The target is a bacterial addiction module toxin of the HicA family: MPSINNISWKLFEKFVVHIGCVFVRQKGSHRMFFKSGLKQPIVIPCHSNKPLMPGVIRNNLKTLGMTPKEFLEIVRYL

The starting binder is an antibody Fv: VH: EVQLVQSGAEVKKPGESLKISCKGSGYDFADKWIGWVRQMPGKGLEWMGIIDLDDSDTRYSPSFQGQVTISADKSISTAYLQWSSLKASDTAMYYCARLRIFNRSYKFWGQGTLVTVSS VL: DIQMTQSPSSLSASVGDRVTITCRASQSIGMAVNWYQQKPGKAPKLLIYAPRVLNSGVPSRFSGSGSGTDFTLTISSLQPEDFATYYCQQSFDLPITFGQGTKVEVK

Structure prediction before any mutation:
């Protein structure tokens, strides 16, 4: 059962690729993705096997213009 | 609640100019991309382009590039679709809709503006 | 540009029938498909996005599936209010493109 507290960076990266973002670059331990129309890139910390901080997820979802509920509904099918 | 209210129906002659509007209300703090979609009588949906209300970043379908102008006035949350010289083939229903950027879907639609161009 | 080809272009059905509409993309688009319902004189209504998620308020008799190039909208038991035209739309890239539509008519 997916929860915003239990999302790995690999799952989040899979999600952003799934919705059409493309990898731009990695800067240090941060992988950056972009999609035409976004106001800023999606930034994913990639150095830990622990779940992403919910704040990181929420900030990226705000950039994408989507709610946590919508995100979790999509992720459950990945 | 998000609402998109379009300007009223228009009856025009070929060669005339026209500017129709799409006023939004109830927007959340997410993206504010407004798209325009044409539907000719008895035909399907045609994507014309999108504009970001915040900075007027505008993207056109290749089929409509140079044929229309999409613009916005963010102070009144309004997008516009404009022709400098209408043709009879511009007769159609024109919808505005709010684009969700993450999945490029149109969840909220205006009621449509019927444009009739005839001699 | 990515072309979306729907089939059939129209069909006749009775209340209670299972209805299946397909959409094929001209290139792989992952799962980037949305589905709309449009009734005469009304704006389109978003039914399904990504391509399995029901939009809020959409009845569970509607379902979507597919990935890559082939996508399906299914109505498990057609209701009187489901007679309408249905459109698929790719969300993978700009320009946004729609299928040509599938009209579901009373038999």
């Amino acid at each position: 059962m997916p929860s915003i507290n239990n999302i790995s960076w690999k799952l989040f990266e899979k999600f952003v690729v799934h919705i059409g973002c493309v990898f731009v670059r990695q800067k240090g331990s941060h992988r950056m993705f972009f999609k035409s129309g976004l106001k800023q890139p999606i930034v994913i910390p990639c150095h830990s096997n622990k779940p992403l901080m919910p704040g990181v997820i929420r900030n990226n979802l705000k950039t994408l213009g989507m709610t946590p509920k919508e995100f979790l509904e999509i992720v459950r099918y990945l | 609640e998000v609402q998109l209210v379009q300007s009223g129906a228009e009856v025009k002659k070929p060669g005339e100019s026209l500017k129709i509007s799409c006023k939004g209300s109830g927007y959340d703090f997410a993206d504010k991309w407004i798209g325009w979609v044409r539907q000719m009588p008895g035909k399907g949906l045609e994507w014309m382009g999108i504009i970001d209300l915040d900075d007027s970043d505008t993207r056109y379908s290749p089929s409509f590039q140079g044929q229309v102008t999409i613009s916005a006035d963010k102070s009144i949350s309004t997008a516009y679709l404009q022709w400098s010289s209408l043709k009879a083939s511009d007769t159609a229903m024109y919808y505005c809709a709010r684009l969700r950027i993450f999945n490029r879907s149109y969840k909220f639609w205006g009621q449509g503006t019927l444009v009739t161009v005839s001699s | 540009d990515i072309q979306m080809t729907q089939s059939p272009s129209s069909l006749s059905a009775s209340v209670g029938d299972r209805v299946t509409i397909t959409c094929r993309a001209s290139q792989s688009i992952g799962m980037a498909v949305n589905w709309y319902q449009q009734k005469p004189g009304k704006a389109p209504k978003l039914l399904i996005y990504a391509p399995r998620v029901l939009n809020s308020g959409v009845p569970s008799r509607f379902s979507g599936s597919g990935s890559g190039t082939d996508f399906t909208l299914t109505i498990s038991s057609l209701q009187p209010e489901d007679f309408a035209t249905y459109y698929c739309q790719q969300s993978f890239d700009l320009p946004i493109t729609f299928g040509q539509g599938t009209k579901v008519e009373v038999k």

The site combines helical residues, including H18, I19, L64, E70, E73, I74 and Y77, with loops carrying K35 to K39, G65 and M66. Binder residues are marked heavy or light and numbered sequentially along each chain; unmarked residues are the target's. All structures and binding outcomes are predictions, with no experimental measurements behind them.

## Candidate 1

With Y to K at light position 49, predicted binding is diminished. The framework tyrosine only grazes E70 and I74. Lysine might seem to suit the glutamate, but the variant has no reliable pose to explain the loss.

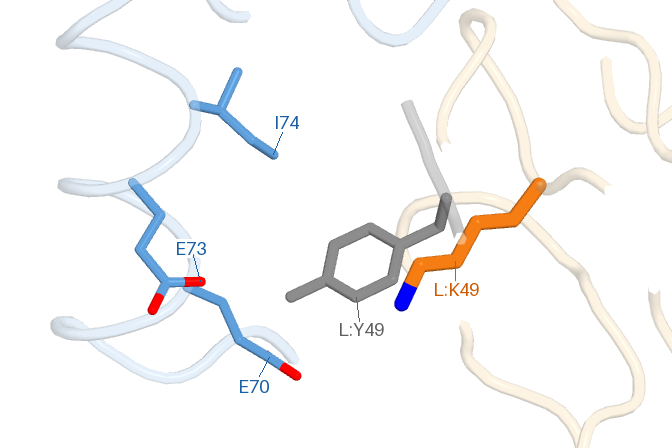
Y to K at light position 49 near E70, E73 and I74, with the old side chain gray, the new one orange and target residues blue. The close-ups each come from a single predicted structure, whose polar contacts are dashed; the discussion ignores those that don't recur across predictions.

## Candidate 2

Swapping in D to E at heavy position 55 and R to P at heavy position 100 is expected to weaken binding. Heavy D55 has no steady contact, whereas heavy R100 forms a salt bridge with E70 and hydrogen-bonds to the G65 backbone. Proline's side chain can do neither, a plausible cause, though the new pose is uncertain.

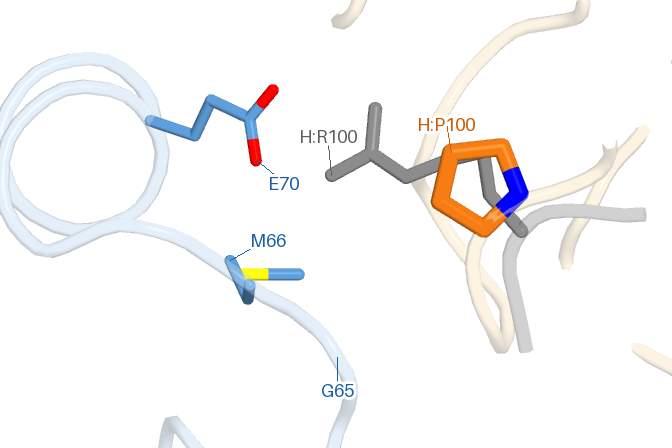
R to P at heavy position 100, with G65, M66 and E70.

## Candidate 3

If we introduce F to W at heavy position 29 and D to N at heavy position 55, modelled binding holds steady. The larger ring reaches K62 and G65, while heavy position 55 still lacks a steady partner. Heavy R59 loses its hydrogen bond to S36, perhaps offsetting the new packing.

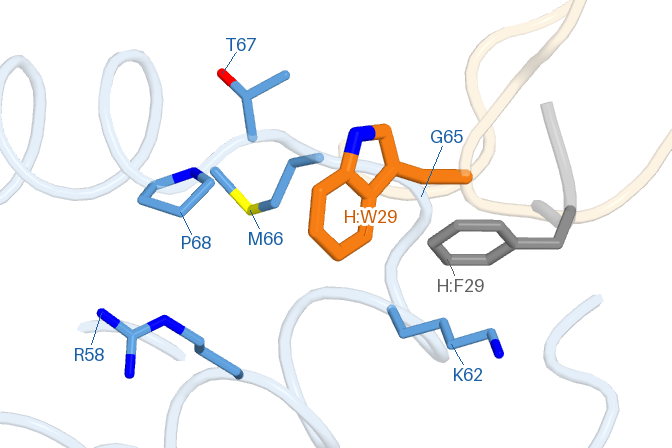
F to W at heavy position 29 near K62 and G65, with the old binder laid onto the new pose.

## Candidate 4

The variant with F to W at heavy position 29 and F to V at heavy position 102 is predicted to bind worse. Heavy F102 lies against L64, M66, E70 and I74. Valine offers less surface, but without a dependable model its effect cannot be separated from the tryptophan's.

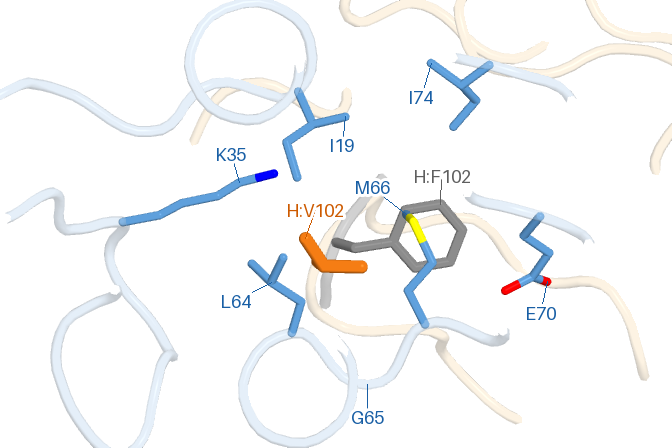
F to V at heavy position 102, with L64, M66, E70 and I74.

## Candidate 5

With M to N at light position 31 and R to I at light position 52, predicted binding is preserved. Asparagine trades packing on H18 for a hydrogen bond, and isoleucine rests on Y77 as arginine does, suggesting that this contact needs no charge. Heavy F102 loses contact with E70.

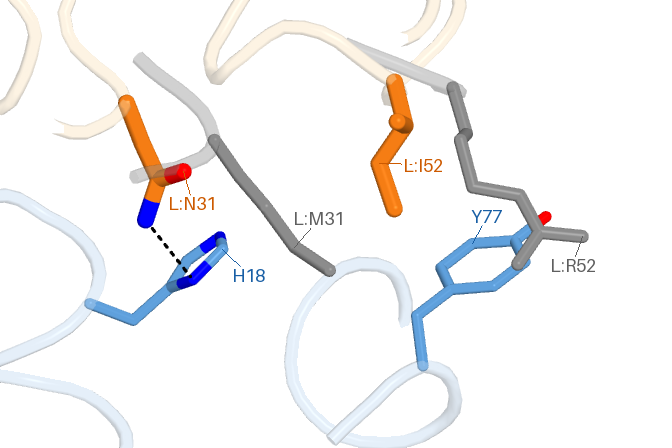
M to N at light position 31 and R to I at light position 52, with H18 and Y77.

## Candidate 6

Swapping in R to H at light position 52 is expected to leave an equally good binder. The position again appears tolerant, although the pose is too uncertain to show whether histidine keeps the contact with Y77.

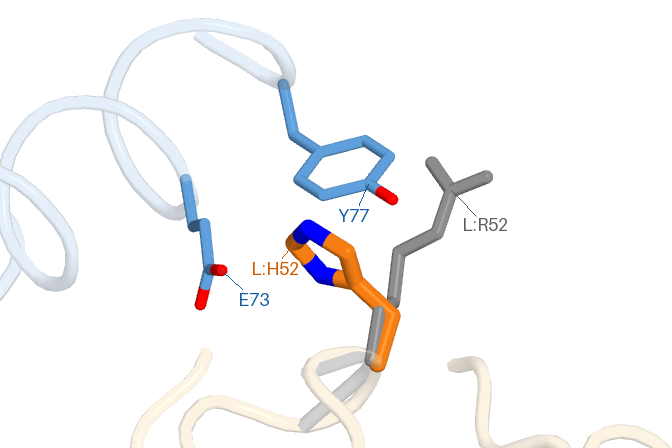
R to H at light position 52 near E73 and Y77, laid onto the earlier design's pose.

## Candidate 7

If we introduce R to Y at heavy position 59 and R to V at heavy position 104, modelled binding loosens. Heavy R59 hydrogen-bonds to S36, and heavy R104 packs against K35 despite their like charges. Losing these contacts may outweigh any relief from repulsion, but no trustworthy pose emerges.

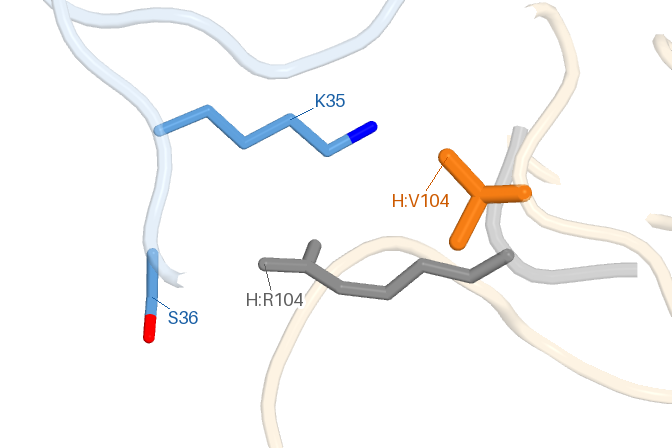
R to V at heavy position 104 near K35 and S36, laid onto the earlier design's pose.

## Candidate 8

The variant with F to V at heavy position 102 and M to I at light position 31 is predicted to bind better, and both changes are kept. Valine gives up E70 and I74 but retains L64, M66 and the backbone hydrogen bond to K35, adding a backbone bond with L64. Isoleucine bonds backbone to backbone with H18 and extends the packing to I19 and L78.

Elsewhere, light V53 gains I74 and light F92 gains G20, while heavy I101 loses its backbone bond to K35. Since the same valine fares worse in candidate 4, its value probably depends on the accompanying change.

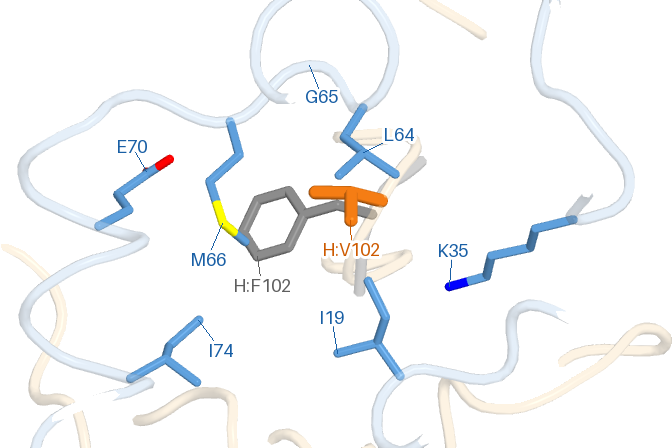
F to V at heavy position 102, with K35, L64, M66 and I74.

## Candidate 9

With D to P at heavy position 52 and F to L at light position 92, predicted binding is diminished. The pair removes a salt bridge to K39 and an aromatic ring covering I19 and G20. Proline also constrains the backbone, but the unresolved pose leaves the cause open.

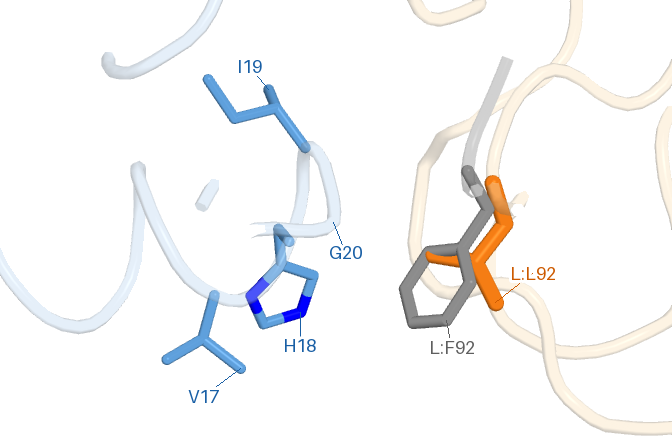
F to L at light position 92, with H18, I19 and G20.

## Candidate 10

Swapping in A to N at light position 50 and F to W at light position 92 is expected to leave binding about equal. Asparagine still meets I74, and tryptophan still covers I19 and G20. The extra bulk finds no new partner, and light I31 loses L78.

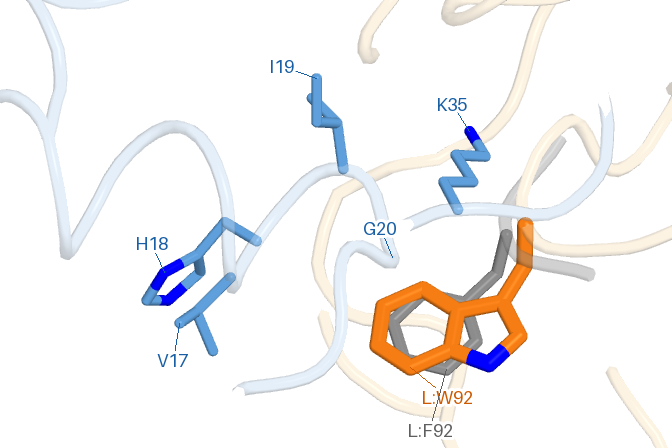
F to W at light position 92, with H18, I19 and G20.

## Candidate 11

If we introduce N to V at heavy position 103, modelled binding tightens, giving a new best design so far. Asparagine merely brushes M66, whereas valine packs against I19, M66 and I74. This isolated change suggests that the hydrophobic patch prefers a nonpolar side chain to an amide.

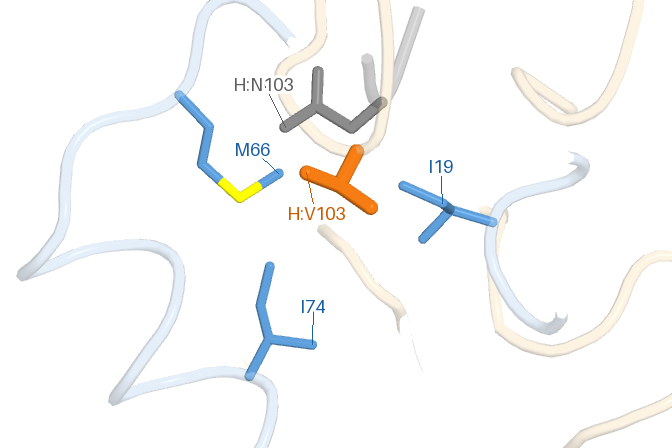
N to V at heavy position 103, with I19, M66 and I74.

## Candidate 12

The variant with I to F at light position 29 and V to L at light position 53 is predicted to bind about equally. Phenylalanine loses a marginal contact with H18, while leucine extends from E73 to E70 and I74. Light I31, light A50 and light F92 lose L78, I74 and I19 respectively, so packing seems simply redistributed.

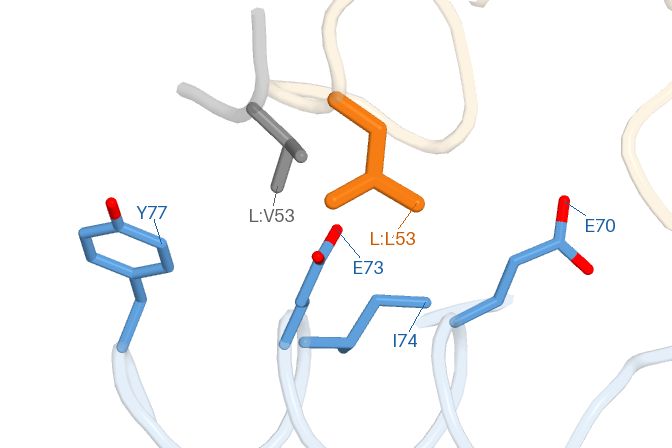
V to L at light position 53, with E70, E73 and I74.

## Candidate 13

With V to Y at heavy position 102 and Y to N at light position 49, predicted binding is diminished. Heavy V102 now packs on I19 and K35; tyrosine instead lies against G37, L38 and L64, hydrogen-bonding to K35 and the G37 backbone. Asparagine loses the faint contacts with E70 and I74, light I31 loses I19, and light A50 loses I74. The new bonds apparently fail to repay the lost helix packing.

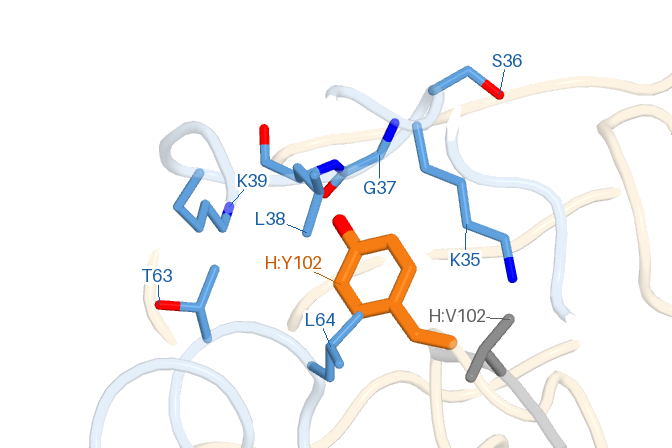
V to Y at heavy position 102, with K35, G37, L38 and L64.

## Candidate 14

Swapping in D to F at heavy position 52 and R to D at heavy position 104 is expected to strengthen binding, and both changes carry forward. Phenylalanine replaces a salt bridge to K39 with packing on that lysine. Heavy R104, by now paired with E70, gives way to an aspartate paired with K35, the residue it initially faced with like charge. Light A32 also gains I19, and light L94 gains S36. Charge matching may help, but neither change is tested alone.

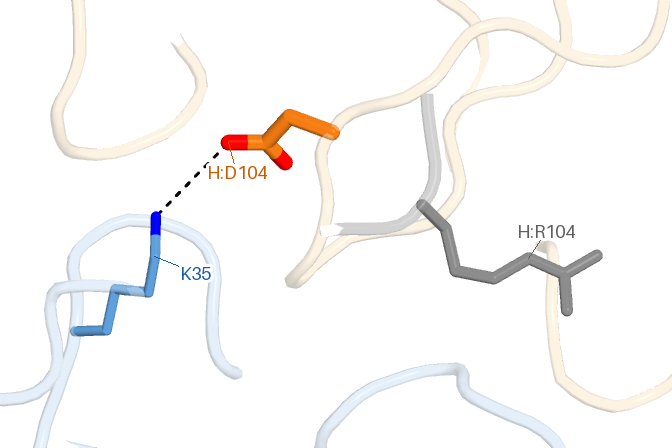
R to D at heavy position 104 beside K35, with the old binder laid onto the new pose.

## Candidate 15

If we introduce R to N at heavy position 100, modelled binding stays level, and arginine is retained. Asparagine forfeits the E70 salt bridge but packs on G65 and hydrogen-bonds to its backbone, which may compensate.

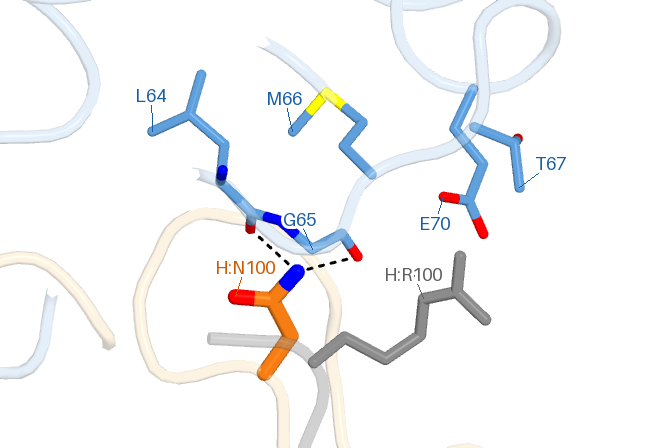
R to N at heavy position 100, with G65, M66 and E70.

## Candidate 16

The variant with I to V at light position 29 and S to G at light position 91 is predicted to bind far better and becomes the best design so far. Local contacts do not explain this: valine still skims H18, and glycine keeps the backbone bond to K35.

Elsewhere, heavy W33, heavy R59 and heavy I101 gain hydrogen bonds to the G37 backbone, S36 and K35 respectively. Heavy V102 loses I19, light Y49 loses I74, and light F92 loses a backbone bond to K35. The smaller side chains may let the Fv settle better against the target loop.

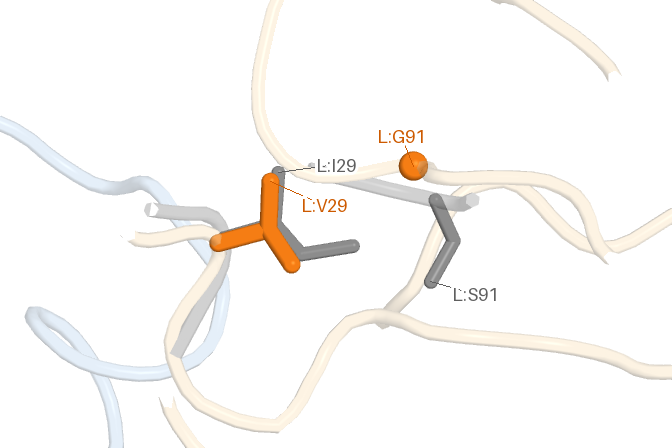
S to G at light position 91 and I to V at light position 29, with no target residue close enough to draw.

## Candidate 17

With I to V at heavy position 101 and I to Y at light position 31, predicted binding is sharply diminished. Valine keeps L38 but loses G37, L64 and the backbone bond to K35. Tyrosine retains H18 and L78 but loses F15 and I19. Heavy R59, light A32 and light F92 also release S36, I19 and H18 respectively. Both sites seem sensitive to shape, though their shares of the loss are unknown.

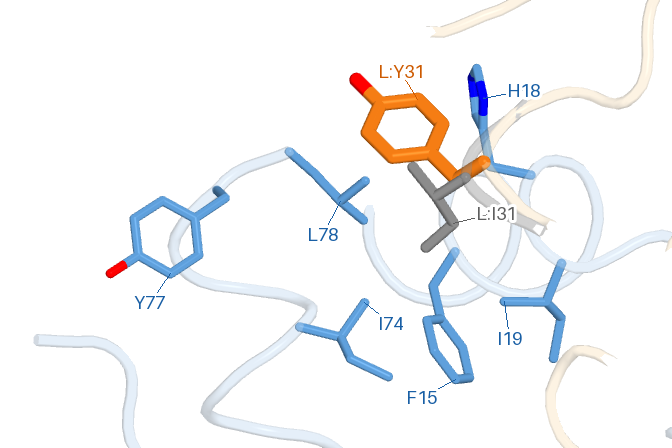
I to Y at light position 31, with F15, H18, I19 and L78.

## Candidate 18

Swapping in L to K at light position 94 is expected to strengthen binding, and the change is kept. Lysine preserves the packing on S36 and adds a hydrogen bond to its backbone. A long side chain with a donor at its tip plausibly suits this loop better than leucine.

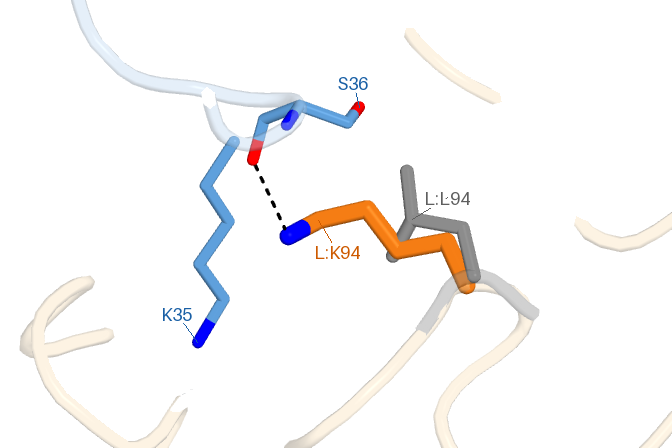
L to K at light position 94, with K35 and S36.

## What the predictions favor

Candidate 18 is the best design overall, with a confidently modelled interface and far better predicted binding than the start. It carries heavy F52, V102, V103 and D104, and light V29, I31, G91 and K94: VH: EVQLVQSGAEVKKPGESLKISCKGSGYDFADKWIGWVRQMPGKGLEWMGIIFLDDSDTRYSPSFQGQVTISADKSISTAYLQWSSLKASDTAMYYCARLRIVVDSYKFWGQGTLVTVSS VL: DIQMTQSPSSLSASVGDRVTITCRASQSVGIAVNWYQQKPGKAPKLLIYAPRVLNSGVPSRFSGSGSGTDFTLTISSLQPEDFATYYCQQGFDKPITFGQGTKVEVK

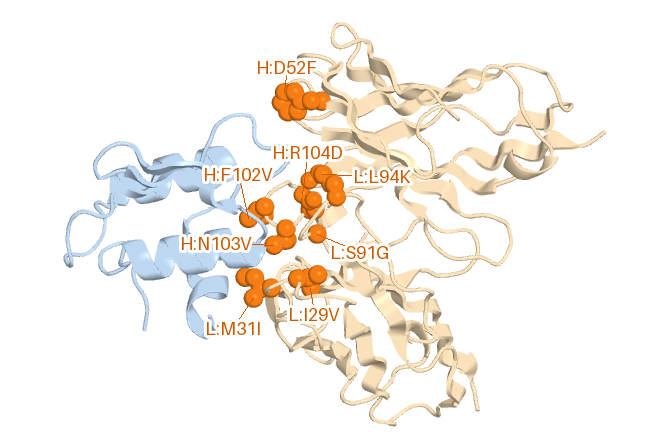
The final complex, with the target pale blue, the binder pale orange and side chains that differ from the start as orange spheres.

Against the hydrophobic surface around I19, L38, L64, M66 and L78, the predictions favor branched nonpolar side chains: isoleucine at heavy 101 and light 31, and valine at heavy 102 and 103. An aromatic ring at light 92 covers I19 and G20.

The K35 to K39 loop calls for hydrogen bonds and complementary charge. Heavy D104 pairs with K35, which also bonds to the backbones of heavy I101, heavy V102 and light G91. Heavy R59 and light K94 engage S36, and heavy W33 engages G37. K39 packs against heavy W33 and F52 and pairs with heavy D55 and D57. Small residues at light 29 and 91 are favored together, and heavy 100 accepts arginine or asparagine near G65 and E70.

The predictions discourage replacing light Y49 with lysine. They also caution against proline at heavy 52 or 100, tyrosine at heavy 102 or light 31, and shortening heavy I101, although each of these is seen only alongside another change.